# Side-chain changes in a minibinder against a Clostridium sulfurtransferase

An exposed β-strand poses a particular chemical problem: its backbone offers hydrogen bonds that water already satisfies, so a binder must replace that water while also fitting the surrounding side chains. Here the strand belongs to a rhodanese-related sulfurtransferase from Clostridium, and its surroundings mix aliphatic, aromatic and acidic groups.

Target sequence: MLNIDILQDLYKKNKKCGLGTGIQIVTAEDGSWNVFIDLFNTDYEGKIFDPVDIHKSSNNWVRCFKENQIFKGFGGTENLEDILEIFNKWLNNREAQISKLAQQY

Starting minibinder, 80 residues: NNSDETPFLVLRYDKKKKTGEAFAATGKALKEILKKQKKDEITIAFPVGSAPQKALKKTLKKKYPKSKDPFVQFKLKKLN

Computed backbone of the complex, before any changes:
């Protein structure tokens, strides 16, 4: 479920003033989604993210990893919700549900 | 390859000011916007009339079937 409230609430619990680039969700020319979520100065800065790489077709895929305190999610045209759901499940310590998403096909 | 002259629809929300906006920007302008973006800002951007725009619109219509403008949440949603 695409839920802008999840993105808007990301920093709500963190009272620290932090430098960063916020949340950027931009498409590449091929129609794929790039999701960059800056975790610097958040409680999640040091939290480990096990990379996700699921490829079902040229327009149905996700690739997510954390690098330099930034969550980086990539996916096909229809996969923006999947990227955000992966992030939300990781943020809420529901990593087992991410593995279940990979097994749905 | 993002063209510097390609028009993007940019949906931008500022959590600190509790304001949202939607506007068009070239790919060149968008790169500057993203470079200068602050922690409290959320940016969603895609080429105007593109497959990603249509896909996002379709998803939002499925979740909010009575809304006439599925992108209105970026412009009208005041967050407490």
């Amino acid at each position: 479920m695409l839920n802008i409230d999840i993105l808007q609430d990301l920093y709500k619990k963190n009272k620290k003033c932090g430098l960063g680039t916020g949340i950027q969700i931009v498409t590449a020319e091929d129609g794929s989604w790039n999701v960059f979520i800056d975790l610097f100065n958040t409680d999640y800065e040091g939290k480990i993210f096990d990379p996700v790489d699921i490829h079902k077709s040229s327009n149905n895929w996700v690739r997510c990893f954390k690098e330099n305190q930034i969550f980086k999610g990539f996916g096909g045209t229809e996969n923006l919700e999947d990227i955000l759901e992966i992030f939300n499940k990781w943020l809420n310590n529901r990593e087992a549900q991410i593995s279940k998403l990979a097994q749905q096909y | 390859n993002n063209s510097d002259e390609t028009p993007f629809l940019v949906l931008r929300y500022d959590k600190k000011k509790k304001t949202g906006e939607a506007f068009a920007a070239t790919g060149k302008a968008l790169k500057e916007i993203l470079k200068k973006q602050k922690k409290d800002e959320i940016t969603i951007a895609f080429p105007v009339g593109s497959a990603p725009q249509k896909a996002l619109k379709k998803t939002l219509k499925k979740k909010y079937p009575k809304s006439k403008d599925p992108f209105v949440q970026f412009k009208l949603k005041k967050l407490n």

All structures and outcomes here are computed predictions, and real binding may differ.

In the starting model, binder E41, T43 and A45 of strand 3 pair with the backbone of target I23, I25 and T27. Binder helix 1 meets target Q24 and V26, while helix 2 lies against target W33, T77 and E81. Each candidate is made from, and compared with, the best design so far, called the baseline.

## Candidate 1: K38S

Binder K38, in a loop, only grazes target G22. What K38S produces is essentially unaltered predicted binding. Serine grazes the same glycine, and binder I42 gains contact with target Y11. The long cationic side chain appears to contribute little, and the baseline stays.

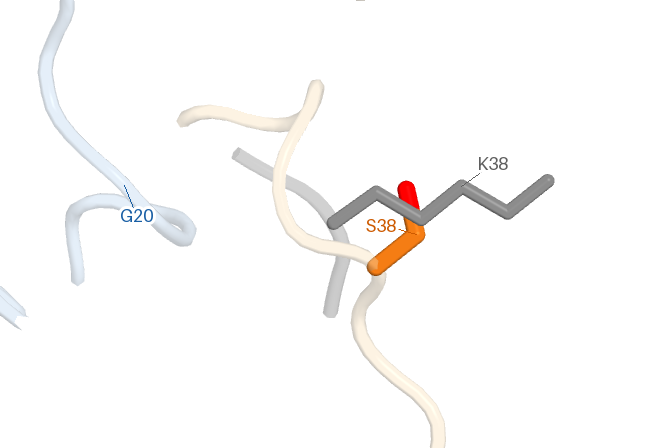
K38S near target G20, with the old side chain in gray, the new one in orange and the target's residues in blue. These views use one predicted model apiece and draw its polar contacts as dashes; some don't hold up in repeat predictions, and the text doesn't count them.

## Candidate 2: L56M

Binder L56, on helix 2, rests against target W33. With L56M introduced, predicted affinity falls, and the change is dropped. No reliable bound arrangement emerges. Methionine is also hydrophobic, so the loss may reflect a flexible, unbranched chain fitting the indole less well.

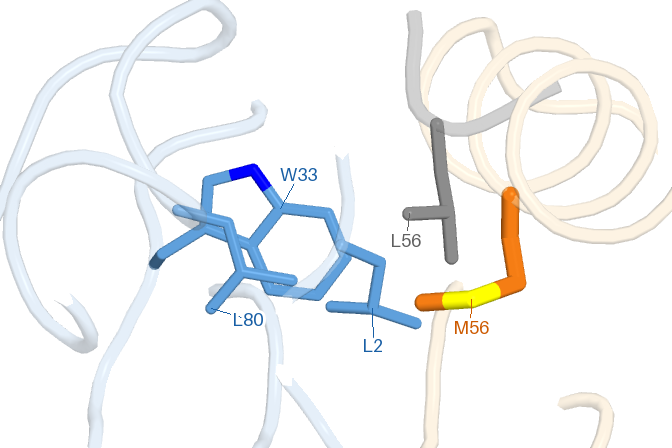
L56M with target L2, W33 and L80.

## Candidate 3: I44W

Binder I44, within the paired strand 3, lies against target I25. The binder with I44W is a far weaker predicted hit than the baseline and cannot be placed with confidence. An indole is probably too bulky here, and it also gives up the β-branching that suits a strand. Isoleucine stays.

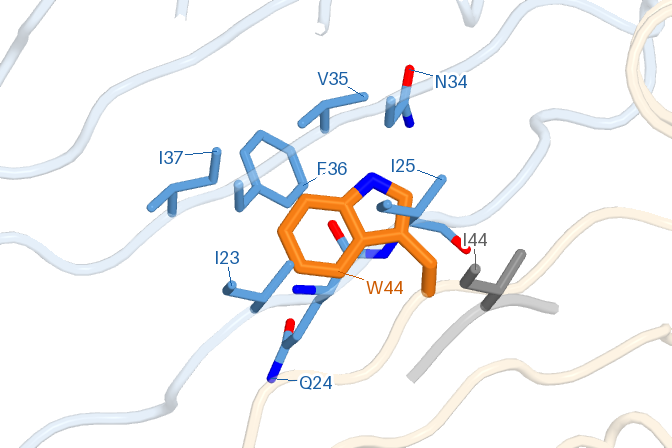
I44W laid onto the baseline pose, near target I23, Q24, I25 and V35.

## Candidate 4: T59R

Binder T59, on helix 2, contacts target E81. T59R greatly weakens predicted binding and leaves the pose uncertain, so threonine is retained. Although arginine could in principle pair with the glutamate, there may be too little room for its long side chain.

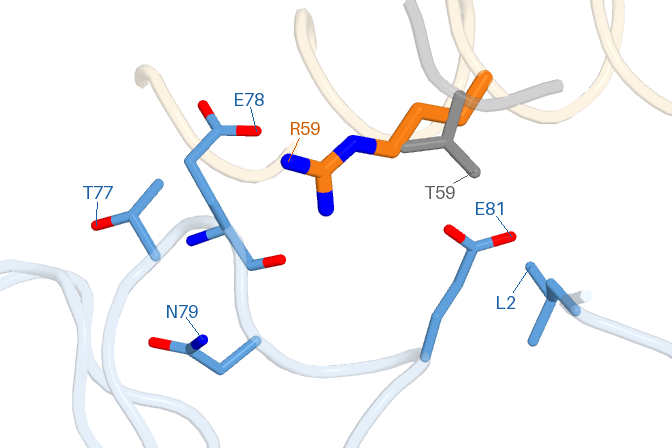
T59R laid onto the baseline pose, near target L2, T77, E78 and E81.

## Candidate 5: L56D

Aspartate replaces binder L56, the helix 2 leucine against target W33. What L56D produces is much weaker predicted binding, with no dependable pose, and it is set aside. Burying a carboxylate beside the indole would likely cost hydration while sacrificing nonpolar contact.

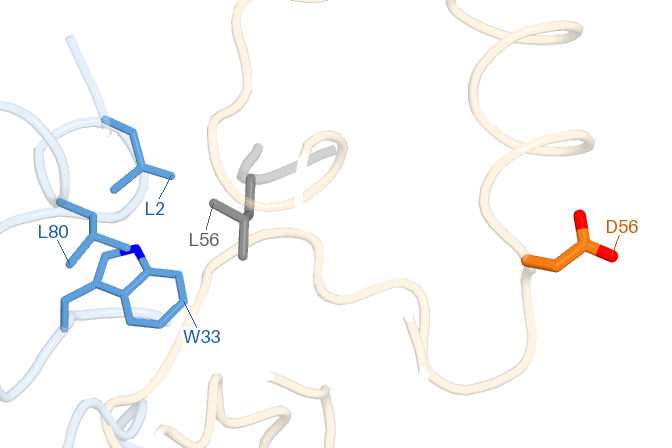
L56D laid onto the baseline pose, with target L2, W33 and L80.

## Candidate 6: L56V

Valine puts a shorter aliphatic group at binder position 56, where leucine meets target W33. With L56V introduced, computed affinity drops and the complex is poorly defined. Valine may fall short of the ring, and it suits a helix less well. Leucine stays, and the substitutions together suggest that both its shape and its hydrophobicity count.

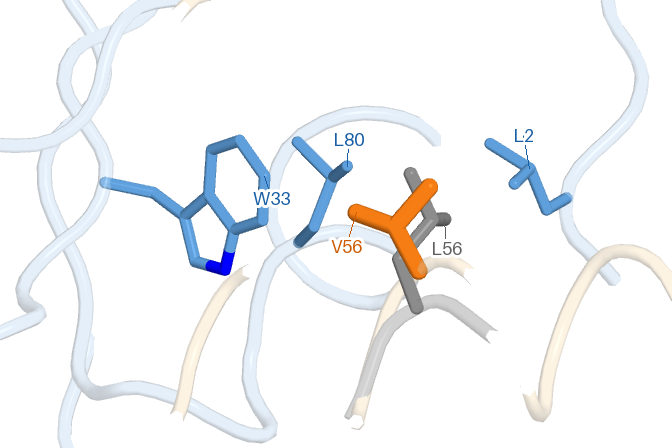
L56V laid onto the baseline pose, with target L2, W33 and L80.

## Candidate 7: L34D

Binder L34, on helix 1, covers target Q24 and V26 and makes a backbone hydrogen bond to Q24. The L34D binder is predicted to be a much weaker hit than the baseline and is discarded. Its placement is unresolved, but a short, charged side chain is presumably a poor cover for the nonpolar valine.

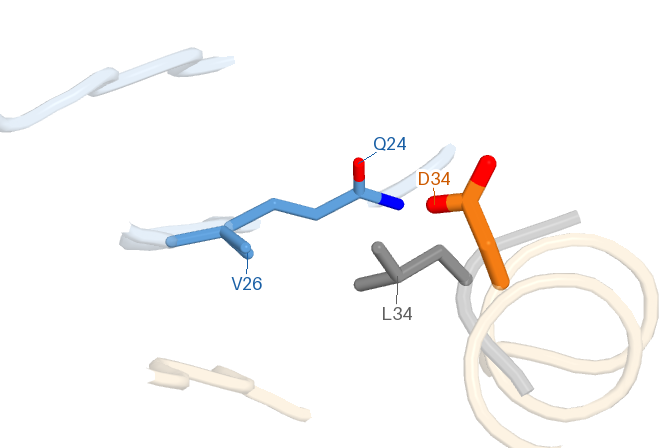
L34D laid onto the baseline pose, beside target Q24 and V26.

## Candidate 8: K63V

Binder K63, on helix 2, forms a salt bridge with target E81. K63V weakens modelled binding, and lysine is kept. There is no trustworthy pose to inspect. Valine cannot form the ion pair, on which this version of the interface may depend.

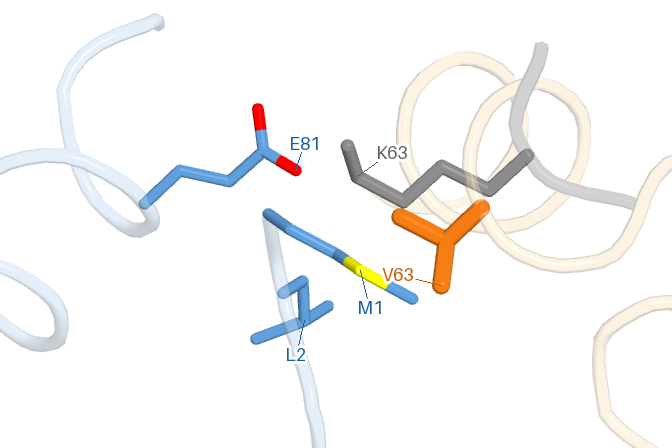
K63V laid onto the baseline pose, with target M1, L2 and E81.

## Candidate 9: L30F

Binder L30, on helix 1, makes only glancing contact with target V26. L30F produces far weaker predicted binding and no settled complex, so it is dropped. So slight a contact does not explain the loss; the ring may crowd the interface or disturb the binder's own packing.

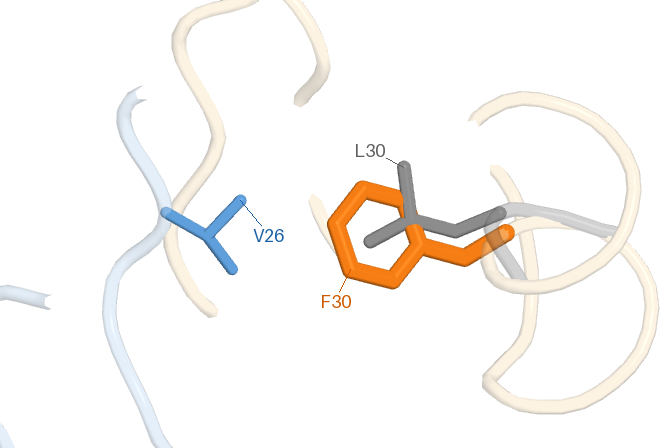
L30F beside target V26.

## Candidate 10: K63R

Arginine keeps the positive charge of binder K63, the partner of target E81. With K63R introduced, predicted affinity holds about steady, and the baseline stands. The arginine leans on target M1 instead of forming the salt bridge, which suggests that other contacts can compensate for the ion pair.

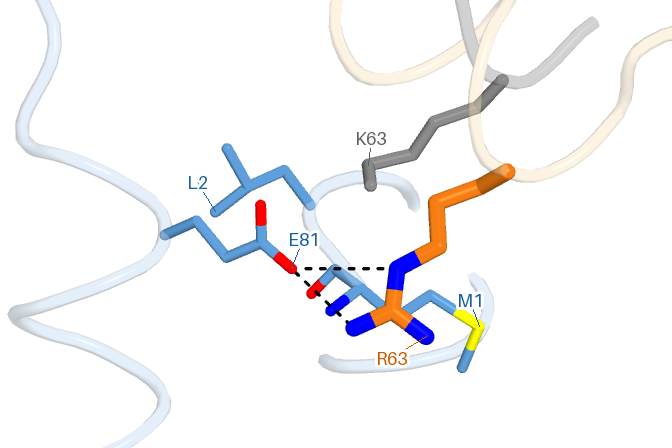
K63R with target M1, L2 and E81.

## Candidate 11: K75L

Binder K75, on helix 3, has no consistent contact with the target. The binder with K75L is a stronger predicted hit and becomes the baseline.

The leucine has no consistent target contact either, but the pose shifts. Binder Y64 gains hydrogen bonds to target D5, including its backbone, and binder F71 meets target Y11. Binder I42, P52 and A55 lose their contacts with target L7, G31 and T77, respectively. The benefit seems indirect, perhaps arising from how a nonpolar residue settles helix 3.

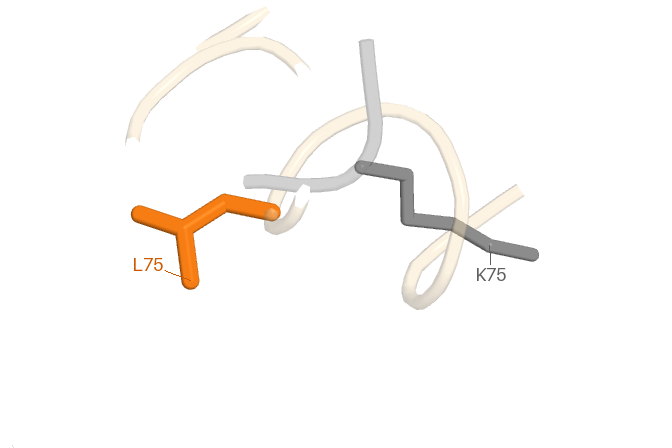
K75L, with no target residue close enough to be drawn.

## Candidate 12: K15V

Binder K15, in a loop, lies against target Y11. K15V greatly strengthens predicted binding and joins K75L in the baseline.

Valine contacts L7, Q8 and Y11 along a target helix, and the pose shifts again. Binder K39 gains a backbone hydrogen bond to target Y11 and contact with target C17, while binder P52 regains target G31. Binder Y64 loses its packing on target D5 and its bond to that backbone, and binder F71 leaves target Y11. A compact nonpolar group probably fits this helix face without the cost of partly burying a charge.

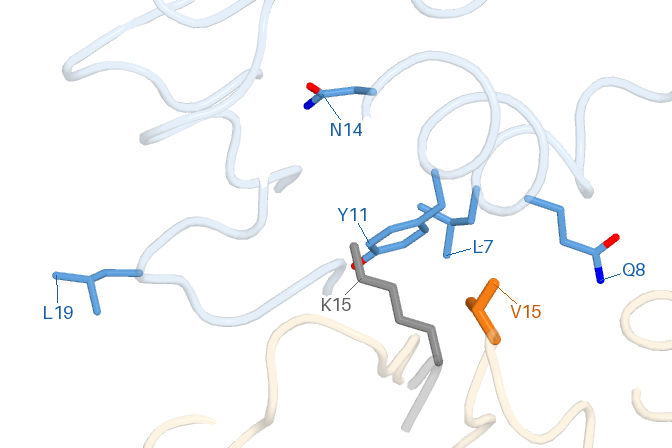
K15V with target L7, Q8, Y11, N14 and L19.

## Candidate 13: V15L

Leucine adds a carbon to binder V15, which touches target L7, Q8 and Y11. What V15L produces is tighter predicted binding, and it is carried forward with K75L.

Leucine keeps target Q8 and Y11, gives up L7 and adds a backbone hydrogen bond to Q8. Binder K39 loses its contacts with target Y11 and C17. The longer side chain may seat the loop where its backbone can bond to the helix.

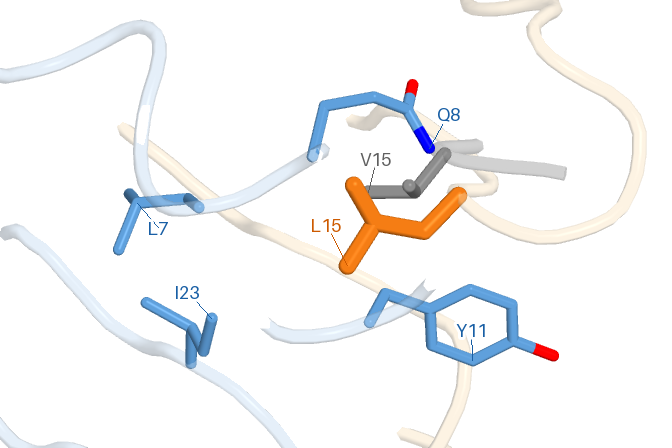
V15L with target L7, Q8, Y11 and I23.

## Candidate 14: L60D

Binder L60, on helix 2, now just brushes target M1 and I4. With L60D introduced, expected affinity falls, so leucine stays. Aspartate finds no lasting partner, although hydrogen bonds appear between binder S3 and target E29 and between the backbones of binder K39 and target L19. The carboxylate may destabilize the helix or sit poorly among nonpolar neighbors.

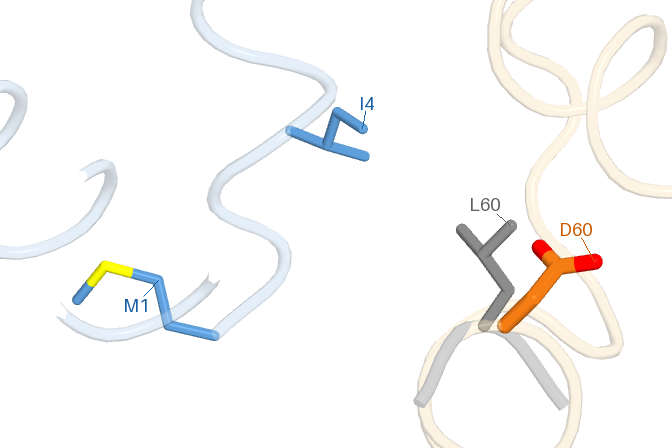
L60D with target M1 and I4.

## Candidate 15: K38Q

Binder loop residue K38 skims target G20, T21 and G22. The K38Q binder is a comparable predicted hit, leaving the baseline in place. Glutamine skims the same residues. Binder S3 gains a hydrogen bond to target E29 and binder K39 pairs backbones with target L19, while binder K63 parts from target E81. As with serine, the side chain at 38 seems to matter little.

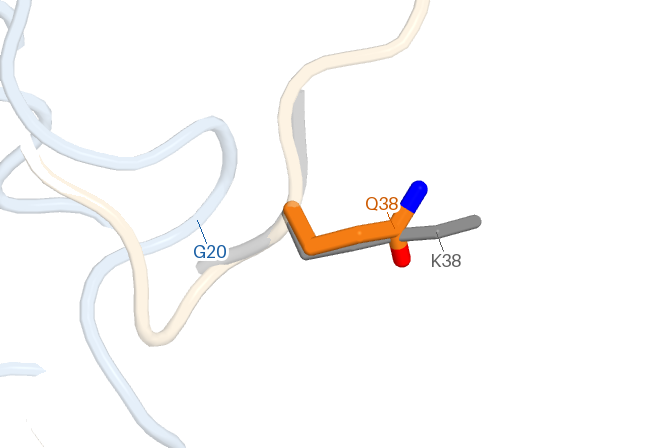
K38Q near target G20.

## Candidate 16: F46R

Binder F46, on strand 3, sits against target T27 and W33. F46R sharply weakens predicted binding and is rejected. Arginine keeps T27 but loses W33, and binder K63 loses its packing and salt bridge with target E81. The phenyl ring likely supplies an aromatic fit that a flexible cation cannot reproduce here.

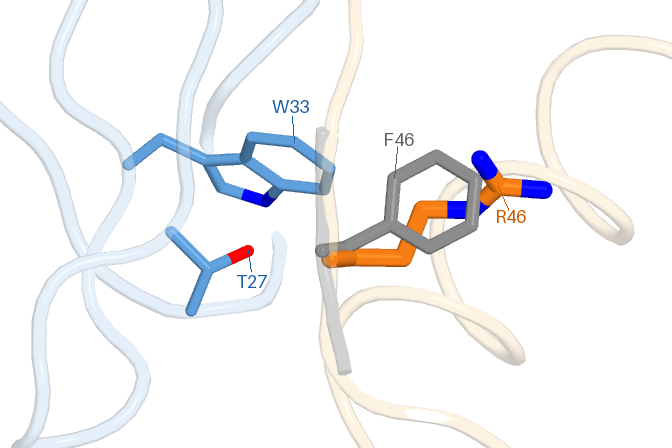
F46R with target T27 and W33.

## Candidate 17: L15Y

Binder loop residue L15 contacts target Q8 and Y11, with a backbone hydrogen bond to Q8. L15Y produces much weaker computed binding, so leucine remains.

Tyrosine retains only Y11. Binder P52 loses target G31 and T77, and binder K63 no longer packs against target E81. A backbone hydrogen bond from binder K16 to target Y11 appears, as do contacts of binder L56 and L60 with target L2 and I4, respectively. The ring is probably too large for the space that valine and leucine occupy.

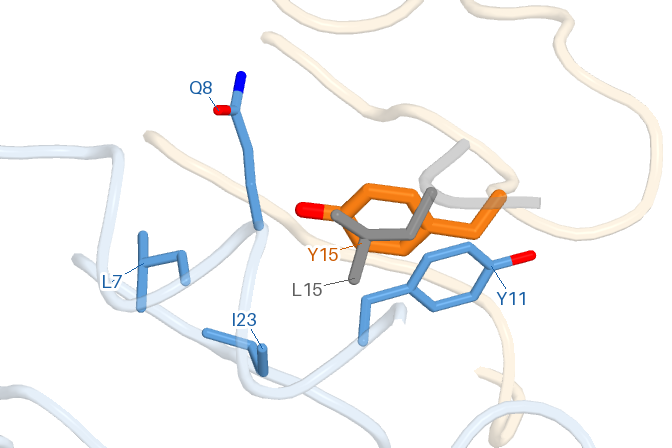
L15Y with target L7, Q8, Y11 and I23.

## Candidate 18: N2D

Binder N2, in the N-terminal loop, has marginal contact with target E29. With N2D introduced, modelled affinity is about level, and the change is not adopted. The contact stays marginal, and binder K63 loses its packing against target E81. The terminus may be mobile and solvated enough to soften repulsion between the acids.

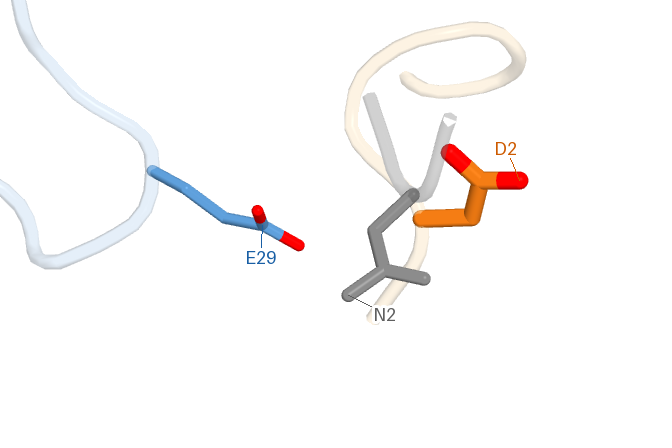
N2D near target E29.

## Candidate 19: K63V

In the current baseline, binder K63 on helix 2 both packs against target E81 and forms a salt bridge with it. The K63V binder is a comparable predicted hit, and the baseline is kept.

Valine touches target M1, binder L60 reaches target L2, and binder K39 pairs backbones with target L19. The same change costs predicted affinity in the starting design, so the interface with binder L15 and L75 appears less reliant on the ion pair.

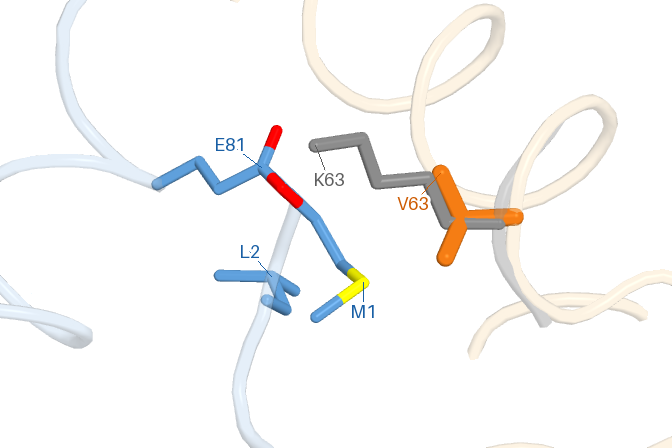
K63V with target M1, L2 and E81.

## The resulting design

The best design is candidate 13, which carries K15L/K75L relative to the start and is predicted to bind far better.

Final sequence: NNSDETPFLVLRYDLKKKTGEAFAATGKALKEILKKQKKDEITIAFPVGSAPQKALKKTLKKKYPKSKDPFVQFLLKKLN

Its interface is modelled with confidence and preserves the strand pairing. Binder L15, K16 and D40 gather around target Y11, and binder Q37 hydrogen-bonds to target T21, I23 and Q24. Binder Y64 lies on target M1 and L2. Binder F71 and L75 both contact target I4, giving L75 a direct role that it lacks when first introduced.

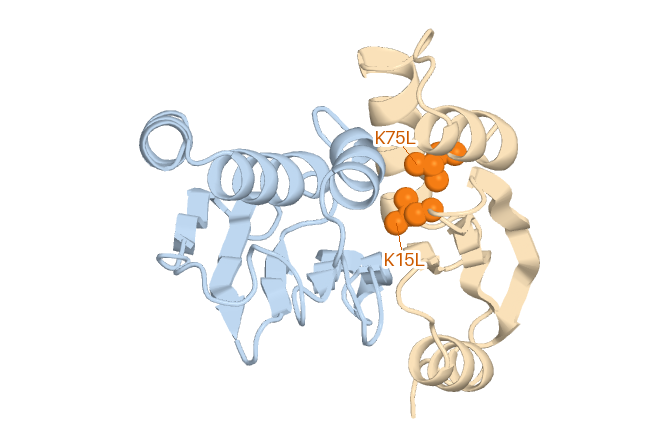
The final complex, with the target in pale blue, the binder in pale orange and the K15L/K75L side chains as orange spheres.

## What this target wants from a binder

The predictions favor a strand paired with the backbone of target I23 to T27, flanked by closely fitted nonpolar side chains. These are binder I44 against target I25, binder F46 against target T27 and W33, and binder L34 over target Q24 and V26. On helix 2, binder P52 also covers target W33, though it is not varied, and leucine is preferred to every alternative tried at binder position 56.

Facing target Q8 and Y11, binder position 15 does best with a medium aliphatic residue: leucine leads valine, while lysine and tyrosine fall far behind leucine. Binder position 75 also favors leucine over lysine. Binder positions 2 and 38 tolerate the polar changes tried, and the value of a positive charge at 63 depends on the rest of the interface.

The predictions disfavor charge at binder positions 34, 46, 56 and 60, larger aromatic residues at 15, 30 and 44, and arginine in place of threonine at 59, even with a target acid nearby.